# Computational notebook: a nanobody against the flagellar protein FliS

One glutamate stands out at this site: it is the only acidic residue on a patch made mostly of greasy and positively charged side chains. The patch belongs to FliS, a bacterial chaperone that binds flagellin before export. The binder is a nanobody, which reaches its target mainly through three loops, CDR1, CDR2 and CDR3.

Target, FliS: MSFAHNQAMSAYRTAAAQVPPNVAVVKLYDLAIRSIRLAIVSLGEGKVEDTYIAVNKACQVLRGLTSNLRFSPDNDMADTLKSTYVANMIALHTAFGKPDAARRYAQIAEGLLELRNAWADIAGMPRAKSLLQRSTSNAVRTPL

Starting nanobody: EVQLVESGGGLVQAGGSLRLSCVASGIDVEDLWLAWYRQPPGNERDWVATILDDEIRLADSVKGRFTVSRDNAKNTLYLQMNSLEPEDTATYYCWDFVRNIWGQGTLVTVSS

Modelled complex:
């Protein structure tokens, strides 16, 4: 069992013990998204090993989210979330080392952010802004 | 369309200072994850500095001499270069490393 996997599981257990379950889920999404952000930063600085470490951290958080799902025969929410988390872990690994890895990581992070914000709405938490567009407007950029 | 345009390069004597500008269009500069890179004559591009979410990161070779700032009203990222050395001679680029968009570059020549 890897050190980073143990860290992800510990963070989840701590959050679940101290806050309502929906808040804990949002915090774990934030951890995964922060790890992907670090991968993008490391890529932009040419730091290949740091990129790999950050990608693995994100995958470990997603694995932790997957392993704590509660399945119900009355709805398929947990099945859908499991499929999503697995697909994102595959997408993260597949992107590593590719020429467009930063763009792929950003797209994965934006998708997770959409899910994070849906959980945040349920939990009564504020929505987080886009990684790629932090302004609230697509208004015309004024030329200098 | 997102574009990045560098300016402010020129000839400067060792020990001098220059401020480079990277003007963004098509997107707010505060929404960009930008890096400064430099390419010395005949060599590969080297990372110099990064700015994201107001966090600034600098290569060890320029720490204490270079700083980065952003002016959102002018949609511009700045690289302030102090205590310039001949080894800083390079074409300097700004790079949106998420969208993989490079500026055209601005040449900095530091004479001894």
């Amino acid at each position: 069992m890897s050190f980073a996997h143990n860290q992800a599981m510990s963070a989840y257990r701590t959050a679940a013990a101290q806050v309502p379950p929906n808040v804990a889920v949002v915090k774990l999404y934030d951890l995964a998204i922060r790890s992907i952000r670090l991968a993008i930063v490391s890529l932009g600085e040419g730091k290949v090993e740091d990129t790999y470490i950050a990608v693995n951290k994100a995958c470990q958080v997603l694995r932790g989210l997957t392993s704590n799902l509660r399945f119900s025969p009355d709805n398929d929410m947990a099945d859908t979330l499991k499929s999503t988390y697995v697909a994102n872990m595959i997408a993260l690994h597949t992107a590593f080392g590719k020429p467009d890895a930063a763009r792929r990581y950003a797209q994965i992070a934006e998708g997770l952010l959409e899910l994070r914000n849906a959980w945040a709405d349920i939990a009564g938490m504020p929505r987080a802004k886009s990684l790629l567009q932090r302004s609230t407007s697509n208004a015309v950029r004024t030329p200098l | 369309e997102v574009q990045l345009v560098e300016s402010g390069g020129g000839l400067v004597q060792a020990g001098g200072s220059l401020r480079l500008s990277c003007v963004a269009s098509g997107i707010d500069v505060e929404d960009l994850w930008l890096a400064w890179y430099r390419q010395p004559p005949g060599n590969e591009r080297d990372w110099v500095a990064t700015i994201l979410d107001d966090e600034i990161r600098l290569a060890d070779s320029v720490k204490g001499r270079f700083t980065v700032s952003r002016d959102n009203a002018k949609n511009t990222l700045y690289l302030q270069m102090n205590s310039l050395e001949p080894e800083d001679t390079a074409t300097y680029y700004c790079w949106d490393f998420v969208r993989n968009i490079w500026g055209q570059g601005t040449l900095v020549t530091v004479s001894s």

Residues are numbered sequentially along each chain. The structures and outcomes here are all computed, not measured; they are likely but unverified predictions from a structural model.

The distinctive glutamate is the target's E45, near the end of a helix that also presents R37, L38, I40, V41 and G44. Beside it lies K47, and a second helix adds A102, R103 and A106. A loop running from K129 to Q133 completes the site.

In the starting model, the binder's T50 and R57 (CDR2) held E45, R57 through a salt bridge. D53 (CDR2) paired with the target's R37 and R134. W33 (CDR1) covered R37, I40 and V41, L52 (CDR2) lay on V41, and F97 (CDR3) sat against I40 and G44. D31 (CDR1) hydrogen-bonded around R134 and S135.

## R99N

This step changed R99, in the binder's CDR3, to asparagine. Predicted binding was about unchanged, and the starting design was kept. R99 had only grazed the target's L132, and N99 made no lasting contact. The binder shifted, and D28 and D31 lost hydrogen bonds around R134 and S135. With so little contact at R99 to begin with, a small effect is unsurprising.

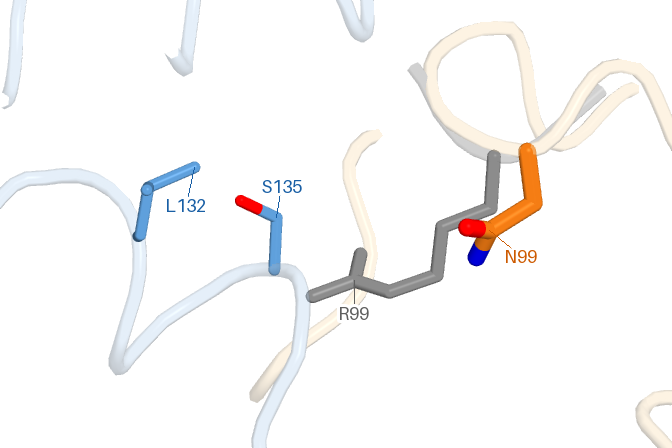
Close-up of R99N, with the old side chain gray, the new one orange and the target's L132 and S135 blue. Dashes in these pictures mark polar contacts in a single prediction; some don't hold up in repeat predictions, and the text doesn't count them.

## I27A with V98E

Two changes came together, I27A in CDR1 and V98E in CDR3. Predicted binding was far weaker, so neither was carried forward. I27 had no lasting contact, while V98 lightly touched the target's I40, A102, R103, A106 and L132. The model could not place the double variant reliably. A charged glutamate probably suits those mostly nonpolar neighbors poorly, but the pair leaves the blame unassigned.

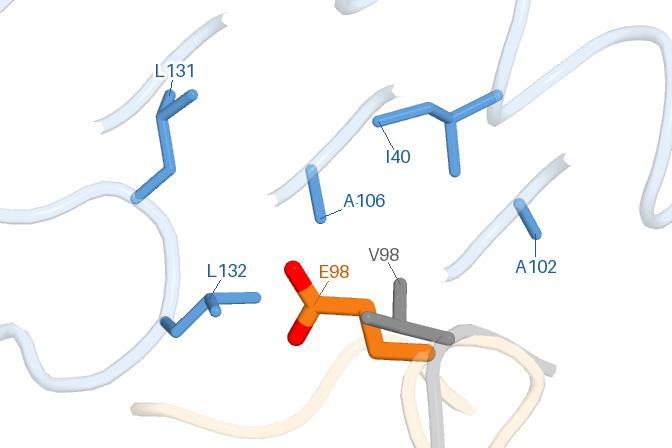
Close-up of V98E, with the variant laid onto the earlier design's pose and the target's I40, A102, A106, L131 and L132 drawn.

## L52I

L52, in CDR2, became isoleucine. Predicted binding was roughly level with the best design so far, which stayed in place. Both side chains lay against the target's V41, as might be expected of two greasy residues of equal size. Around them the binder shifted: W33 gained L131, while D53 lost its contacts with R134 and D31 its hydrogen bond to the S135 side chain.

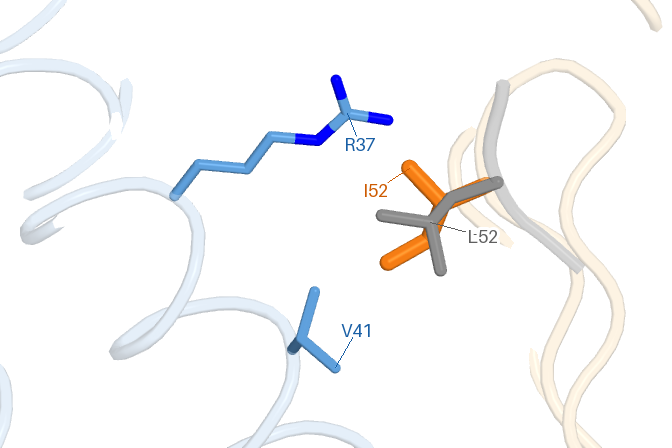
Close-up of L52I, with the target's R37 and V41 drawn.

## T50K

This step replaced the small T50 of CDR2 with lysine. It made predicted binding far weaker, and the change was dropped. T50 had packed against the target's E45 and hydrogen-bonded to it. Lysine's positive charge might seem a good match for that glutamate, yet no dependable placement emerged. Its much greater length may have been too much for the space threonine filled.

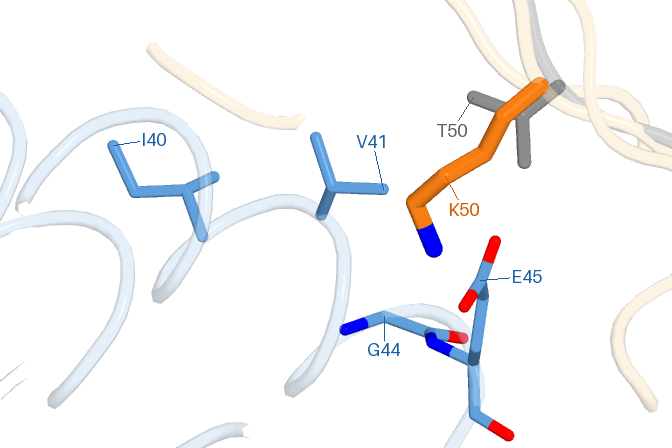
Close-up of T50K, with the target's I40, V41, G44 and E45 drawn.

## W33P with D53S

W33P in CDR1 was joined by D53S in CDR2. The outcome was far weaker predicted binding, and the starting design still stood. W33 had covered the target's R37, I40 and V41, and D53 had formed salt bridges with R37 and R134. The changes removed an aromatic ring and a negative charge at once, a likely double loss. The variant's pose was unreliable, and the two effects cannot be separated.

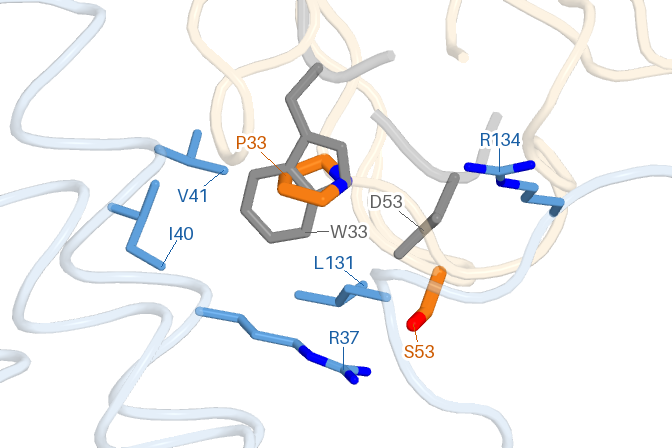
Close-up of W33P and D53S, with the target's R37, I40, V41, L131 and R134 drawn.

## W33F with L52I

Here W33F in CDR1 was combined with L52I in CDR2. Predicted binding was stronger, and both changes were carried forward. F33 kept the target's I40 and picked up L131, giving up R37 and V41; I52 stayed on V41. V98 also gained A106, while D31 lost its hydrogen bond to the S135 side chain. Since L52I alone had made little difference, the gain probably needed W33F, by itself or in combination. A smaller aromatic ring may simply have fitted better.

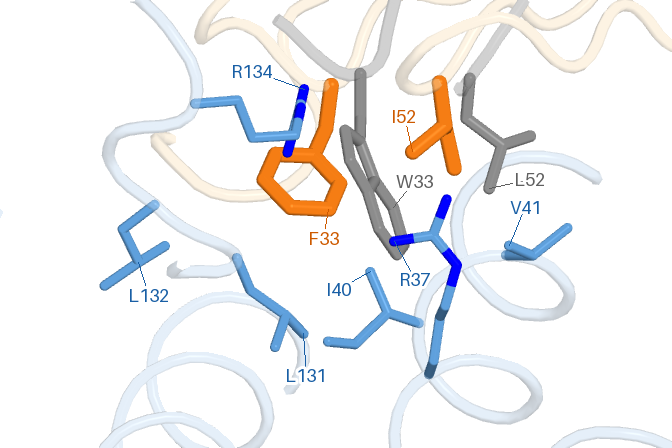
Close-up of W33F and L52I, with the target's R37, I40, V41, L131, L132 and R134 drawn.

## F97W with R99F

Two CDR3 residues changed together, F97W and R99F. Predicted binding turned out far weaker, and the best design so far was retained. F97 had rested on the target's I40 and G44; R99 had only brushed L132, T142 and L144. Neither new ring could be placed with confidence. Added bulk at 97 may have been hard to fit, though the change at 99 clouds that reading.

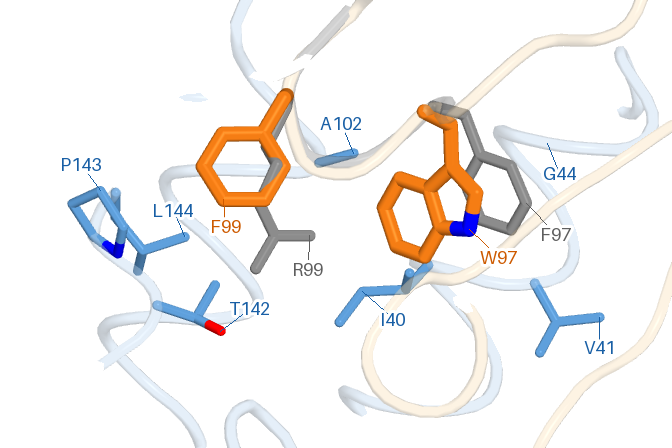
Close-up of F97W and R99F, with the variant laid onto the earlier design's pose and the target's I40, V41, G44, A102, T142, P143 and L144 drawn.

## V98N

V98, in CDR3, was changed to asparagine. This gave weaker predicted binding, so valine remained. V98 had packed against the target's A106. In the variant the binder took up a different pose, in which the backbone of N98 hydrogen-bonded to the target's Y52 and N56. Swapping a greasy side chain for a polar one probably cost the fit against A106, and the new hydrogen bonds did not make up for it.

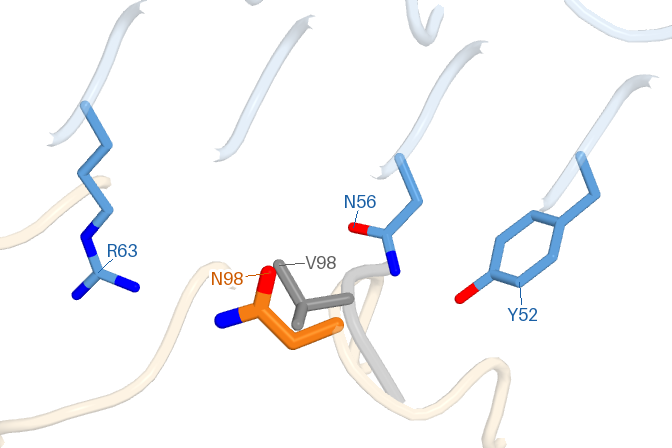
Close-up of V98N, with the old binder laid onto the new pose and the target's Y52, N56 and R63 drawn.

## D31E

In this step D31 of CDR1 became glutamate, which keeps the charge but is longer. Predicted binding was weaker, and the change was not kept. D31 had touched the target's Q133 and S135 and hydrogen-bonded to the backbone of R134 and S135. E31 merely grazed L132. Nearby, D28 and E30 also lost their contacts with S135. Because the charge was the same, the extra length is the likelier problem.

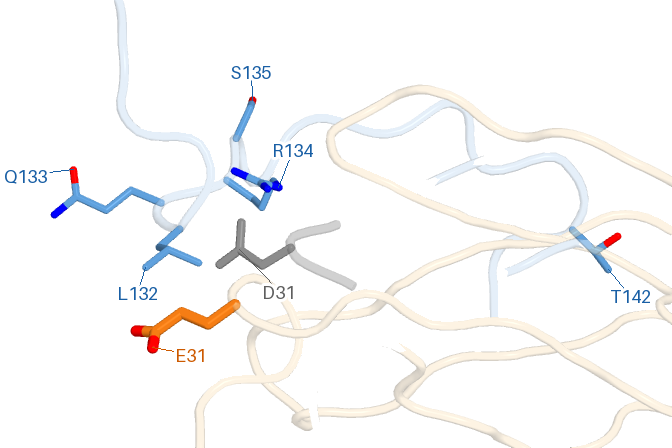
Close-up of D31E, with the target's L132, Q133, R134, S135 and T142 drawn.

## R99Q

R99 in CDR3 was tried as glutamine. Predicted binding was far weaker, and arginine stayed. R99 had only light contact with the target's L132, T142 and L144, and Q99 had none that lasted. Elsewhere, E30 lost S135, while D31 and D53 lost contacts with R134. These losses look too modest to explain so large a drop, particularly as R99N had been nearly neutral in the starting design.

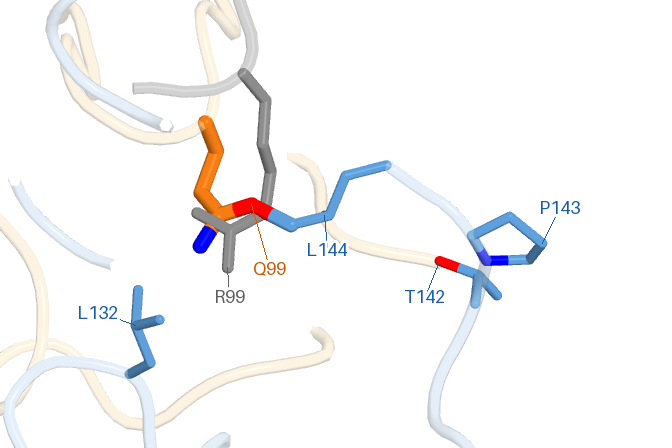
Close-up of R99Q, with the target's L132, T142, P143 and L144 drawn.

## T50K, on the F33 and I52 background

The same lysine change in CDR2 was repeated, now in the design carrying F33 and I52. Again predicted binding was far weaker, and T50 was retained. Threonine was still packing against the target's E45 and hydrogen-bonding to it, and lysine again had no trustworthy pose. The new background had not made room for the long, charged side chain, or so the repeat suggests.

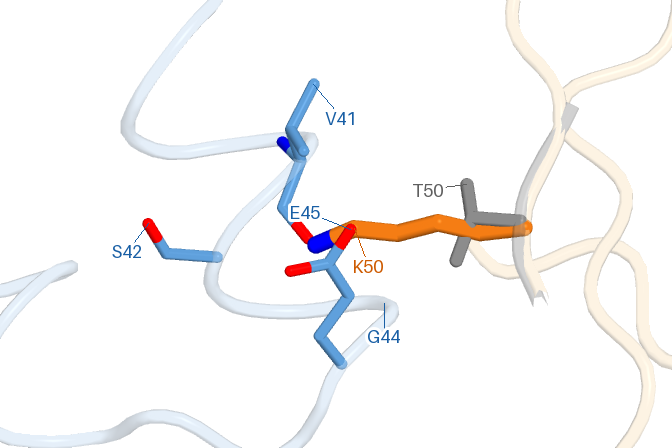
Close-up of T50K, with the variant laid onto the earlier design's pose and the target's V41, S42, G44 and E45 drawn.

## F97I

F97, in CDR3, was replaced by isoleucine. Predicted binding was stronger, and I97 joined the best design so far. I97 kept the target's G44 but let go of I40. As the binder shifted, F33 gained R37 and V41, and W47 gained K47; D28 and E30 lost S135. The smaller side chain may have let the binder settle closer around F33.

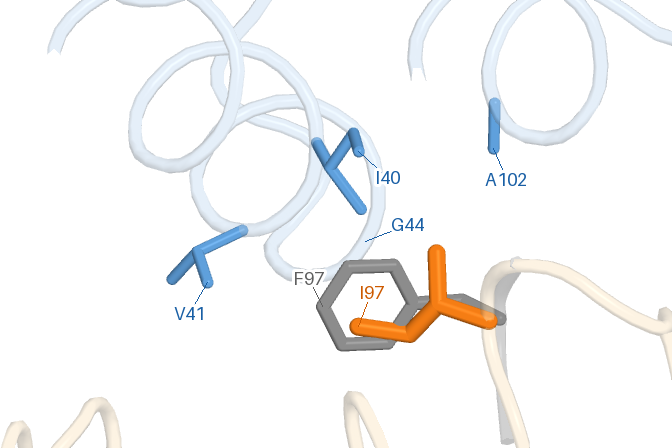
Close-up of F97I, with the old binder laid onto the new pose and the target's I40, V41, G44 and A102 drawn.

## D31Q with R57Y

D31Q in CDR1 and R57Y in CDR2 were made together. They left predicted binding far weaker and were set aside. In the current design D31 formed a salt bridge with the target's K129, and R57 formed one with E45 while also lying on V41. Both replacements are uncharged, so both salt bridges were forfeited, a plausible cause. The pose was unreliable, and the separate costs are unknown.

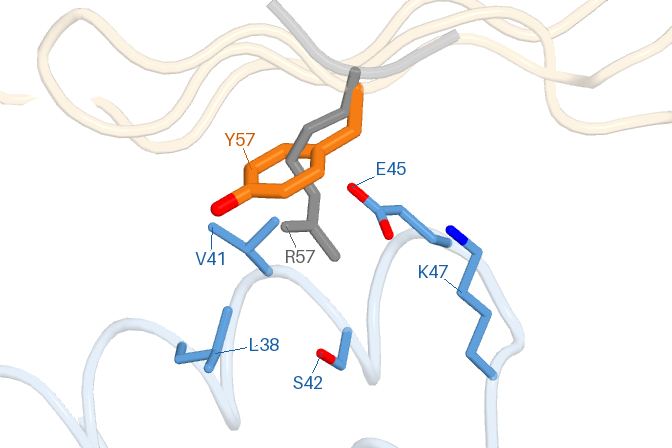
Close-up of R57Y, with the variant laid onto the earlier design's pose and the target's L38, V41, S42, E45 and K47 drawn.

## F33E with N100L

This step paired F33E in CDR1 with N100L in CDR3. Predicted binding was far weaker, and neither change was adopted. F33 had covered the target's R37, I40 and V41, whereas N100 had no lasting contact. No confident placement was found for the variant. A charged side chain facing I40 and V41 is a likely burden, even with R37 nearby, but N100L may have contributed.

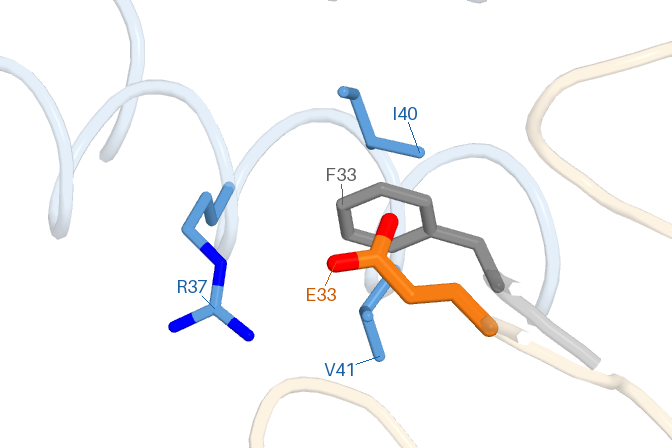
Close-up of F33E, with the variant laid onto the earlier design's pose and the target's R37, I40 and V41 drawn.

## N100T

N100 of CDR3 was changed alone, to threonine. Predicted binding was far weaker, so asparagine stayed. Neither residue held the target steadily. The visible losses lay elsewhere: F33 lost V41, T50 lost its packing on E45, and W95 lost G44. The effect seems indirect, and the contacts do not show how it arose.

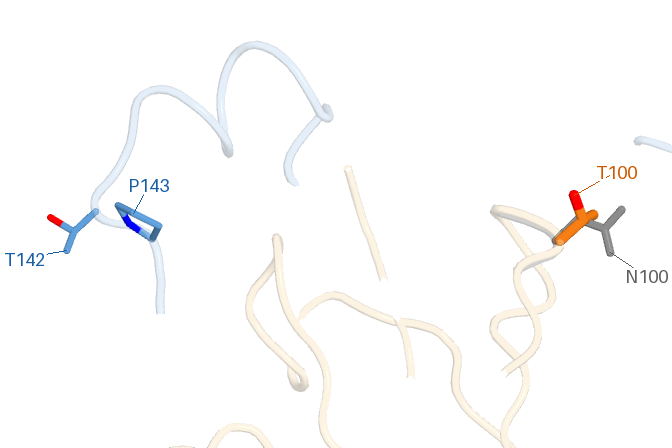
Close-up of N100T, with the target's T142 and P143 drawn.

## I52L

I52, in CDR2, went back to leucine. Predicted binding was stronger, and L52 was carried forward. Isoleucine had covered the target's R37 and V41; leucine kept both and added L38. That extra greasy contact is a reasonable explanation. The same two residues had ranked about level in the starting design, so the preference appears to depend on the surrounding residues.

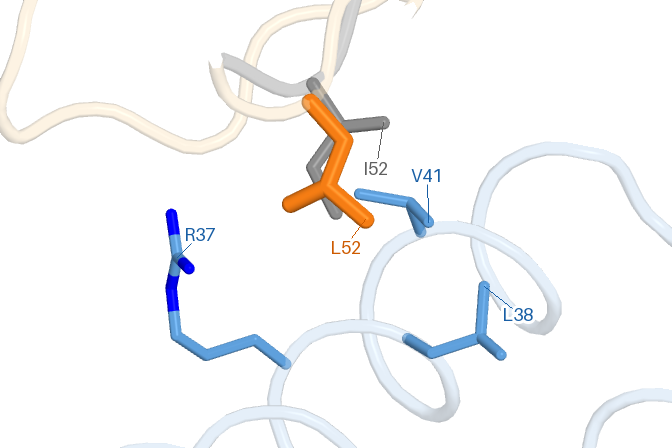
Close-up of I52L, with the target's R37, L38 and V41 drawn.

## I27L

I27, in CDR1, became leucine. Predicted binding hardly moved, and isoleucine was kept. Both side chains packed against the target's Q133. They are equally large and equally greasy, which fits the near-tie.

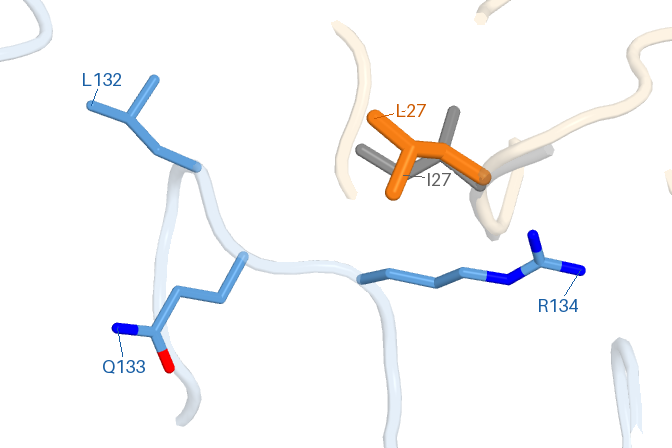
Close-up of I27L, with the target's L132, Q133 and R134 drawn.

## T50H with L52E

Two CDR2 changes, T50H and L52E, were made together. Predicted binding was far weaker, and both were rejected. H50 kept threonine's contacts with the target's V41 and E45. E52 formed a salt bridge with R37 but lost L38, and W47 lost K47. Putting a charge where a greasy side chain had been probably outweighed the new salt bridge, although histidine's share is unknown.

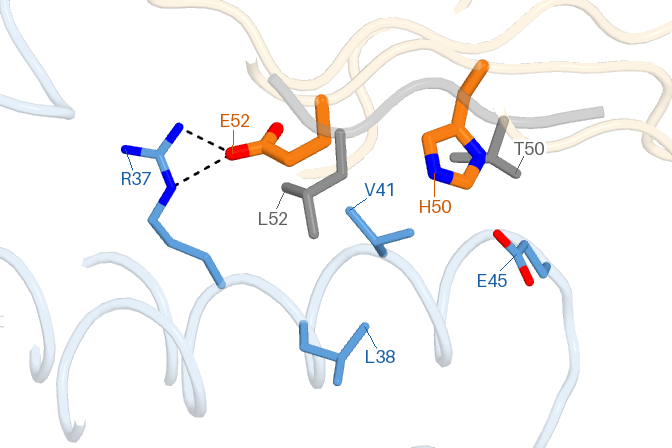
Close-up of L52E and T50H, with the target's R37, L38, V41 and E45 drawn.

## The final design

The best design overall was the one reached at I52L. It differed from the start by W33F and F97I, with position 52 back at leucine. Its predicted binding was far stronger than the starting design's, and its modelled interface was confident.

Final nanobody: EVQLVESGGGLVQAGGSLRLSCVASGIDVEDLFLAWYRQPPGNERDWVATILDDEIRLADSVKGRFTVSRDNAKNTLYLQMNSLEPEDTATYYCWDIVRNIWGQGTLVTVSS

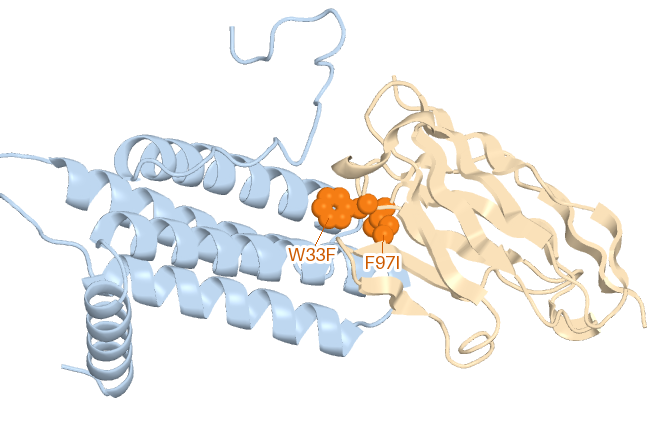
The whole final complex, with the target pale blue, the binder pale orange and the side chains that differ from the start shown as orange spheres.

## What this target wants from a binder

The predictions favor a greasy center with charges matched around it. Binder position 33 needs an aromatic side chain over the target's R37 and I40; phenylalanine looked better than tryptophan, though it was tested only alongside L52I. Position 52 should be greasy, with leucine ahead once F33 and I97 were present. Position 97 favored isoleucine over phenylalanine against G44. Position 98 suits valine, near I40 and A106, and polar asparagine did worse there.

Around that center, R57 answers E45, D53 answers R37, and D28, E30 and D31 answer K129 in the final model. At 31, the longer glutamate was predicted to be weaker. The values of R57 and D53 are less certain, because each was changed only with a partner. T50 is best left small beside E45, since lysine failed there in two backgrounds.

The predictions advise against charge at 33, 52 or 98, though each such test included a second change. They also urge caution at 99 and 100, where residues with little or no contact still produced large predicted losses that the contacts do not explain.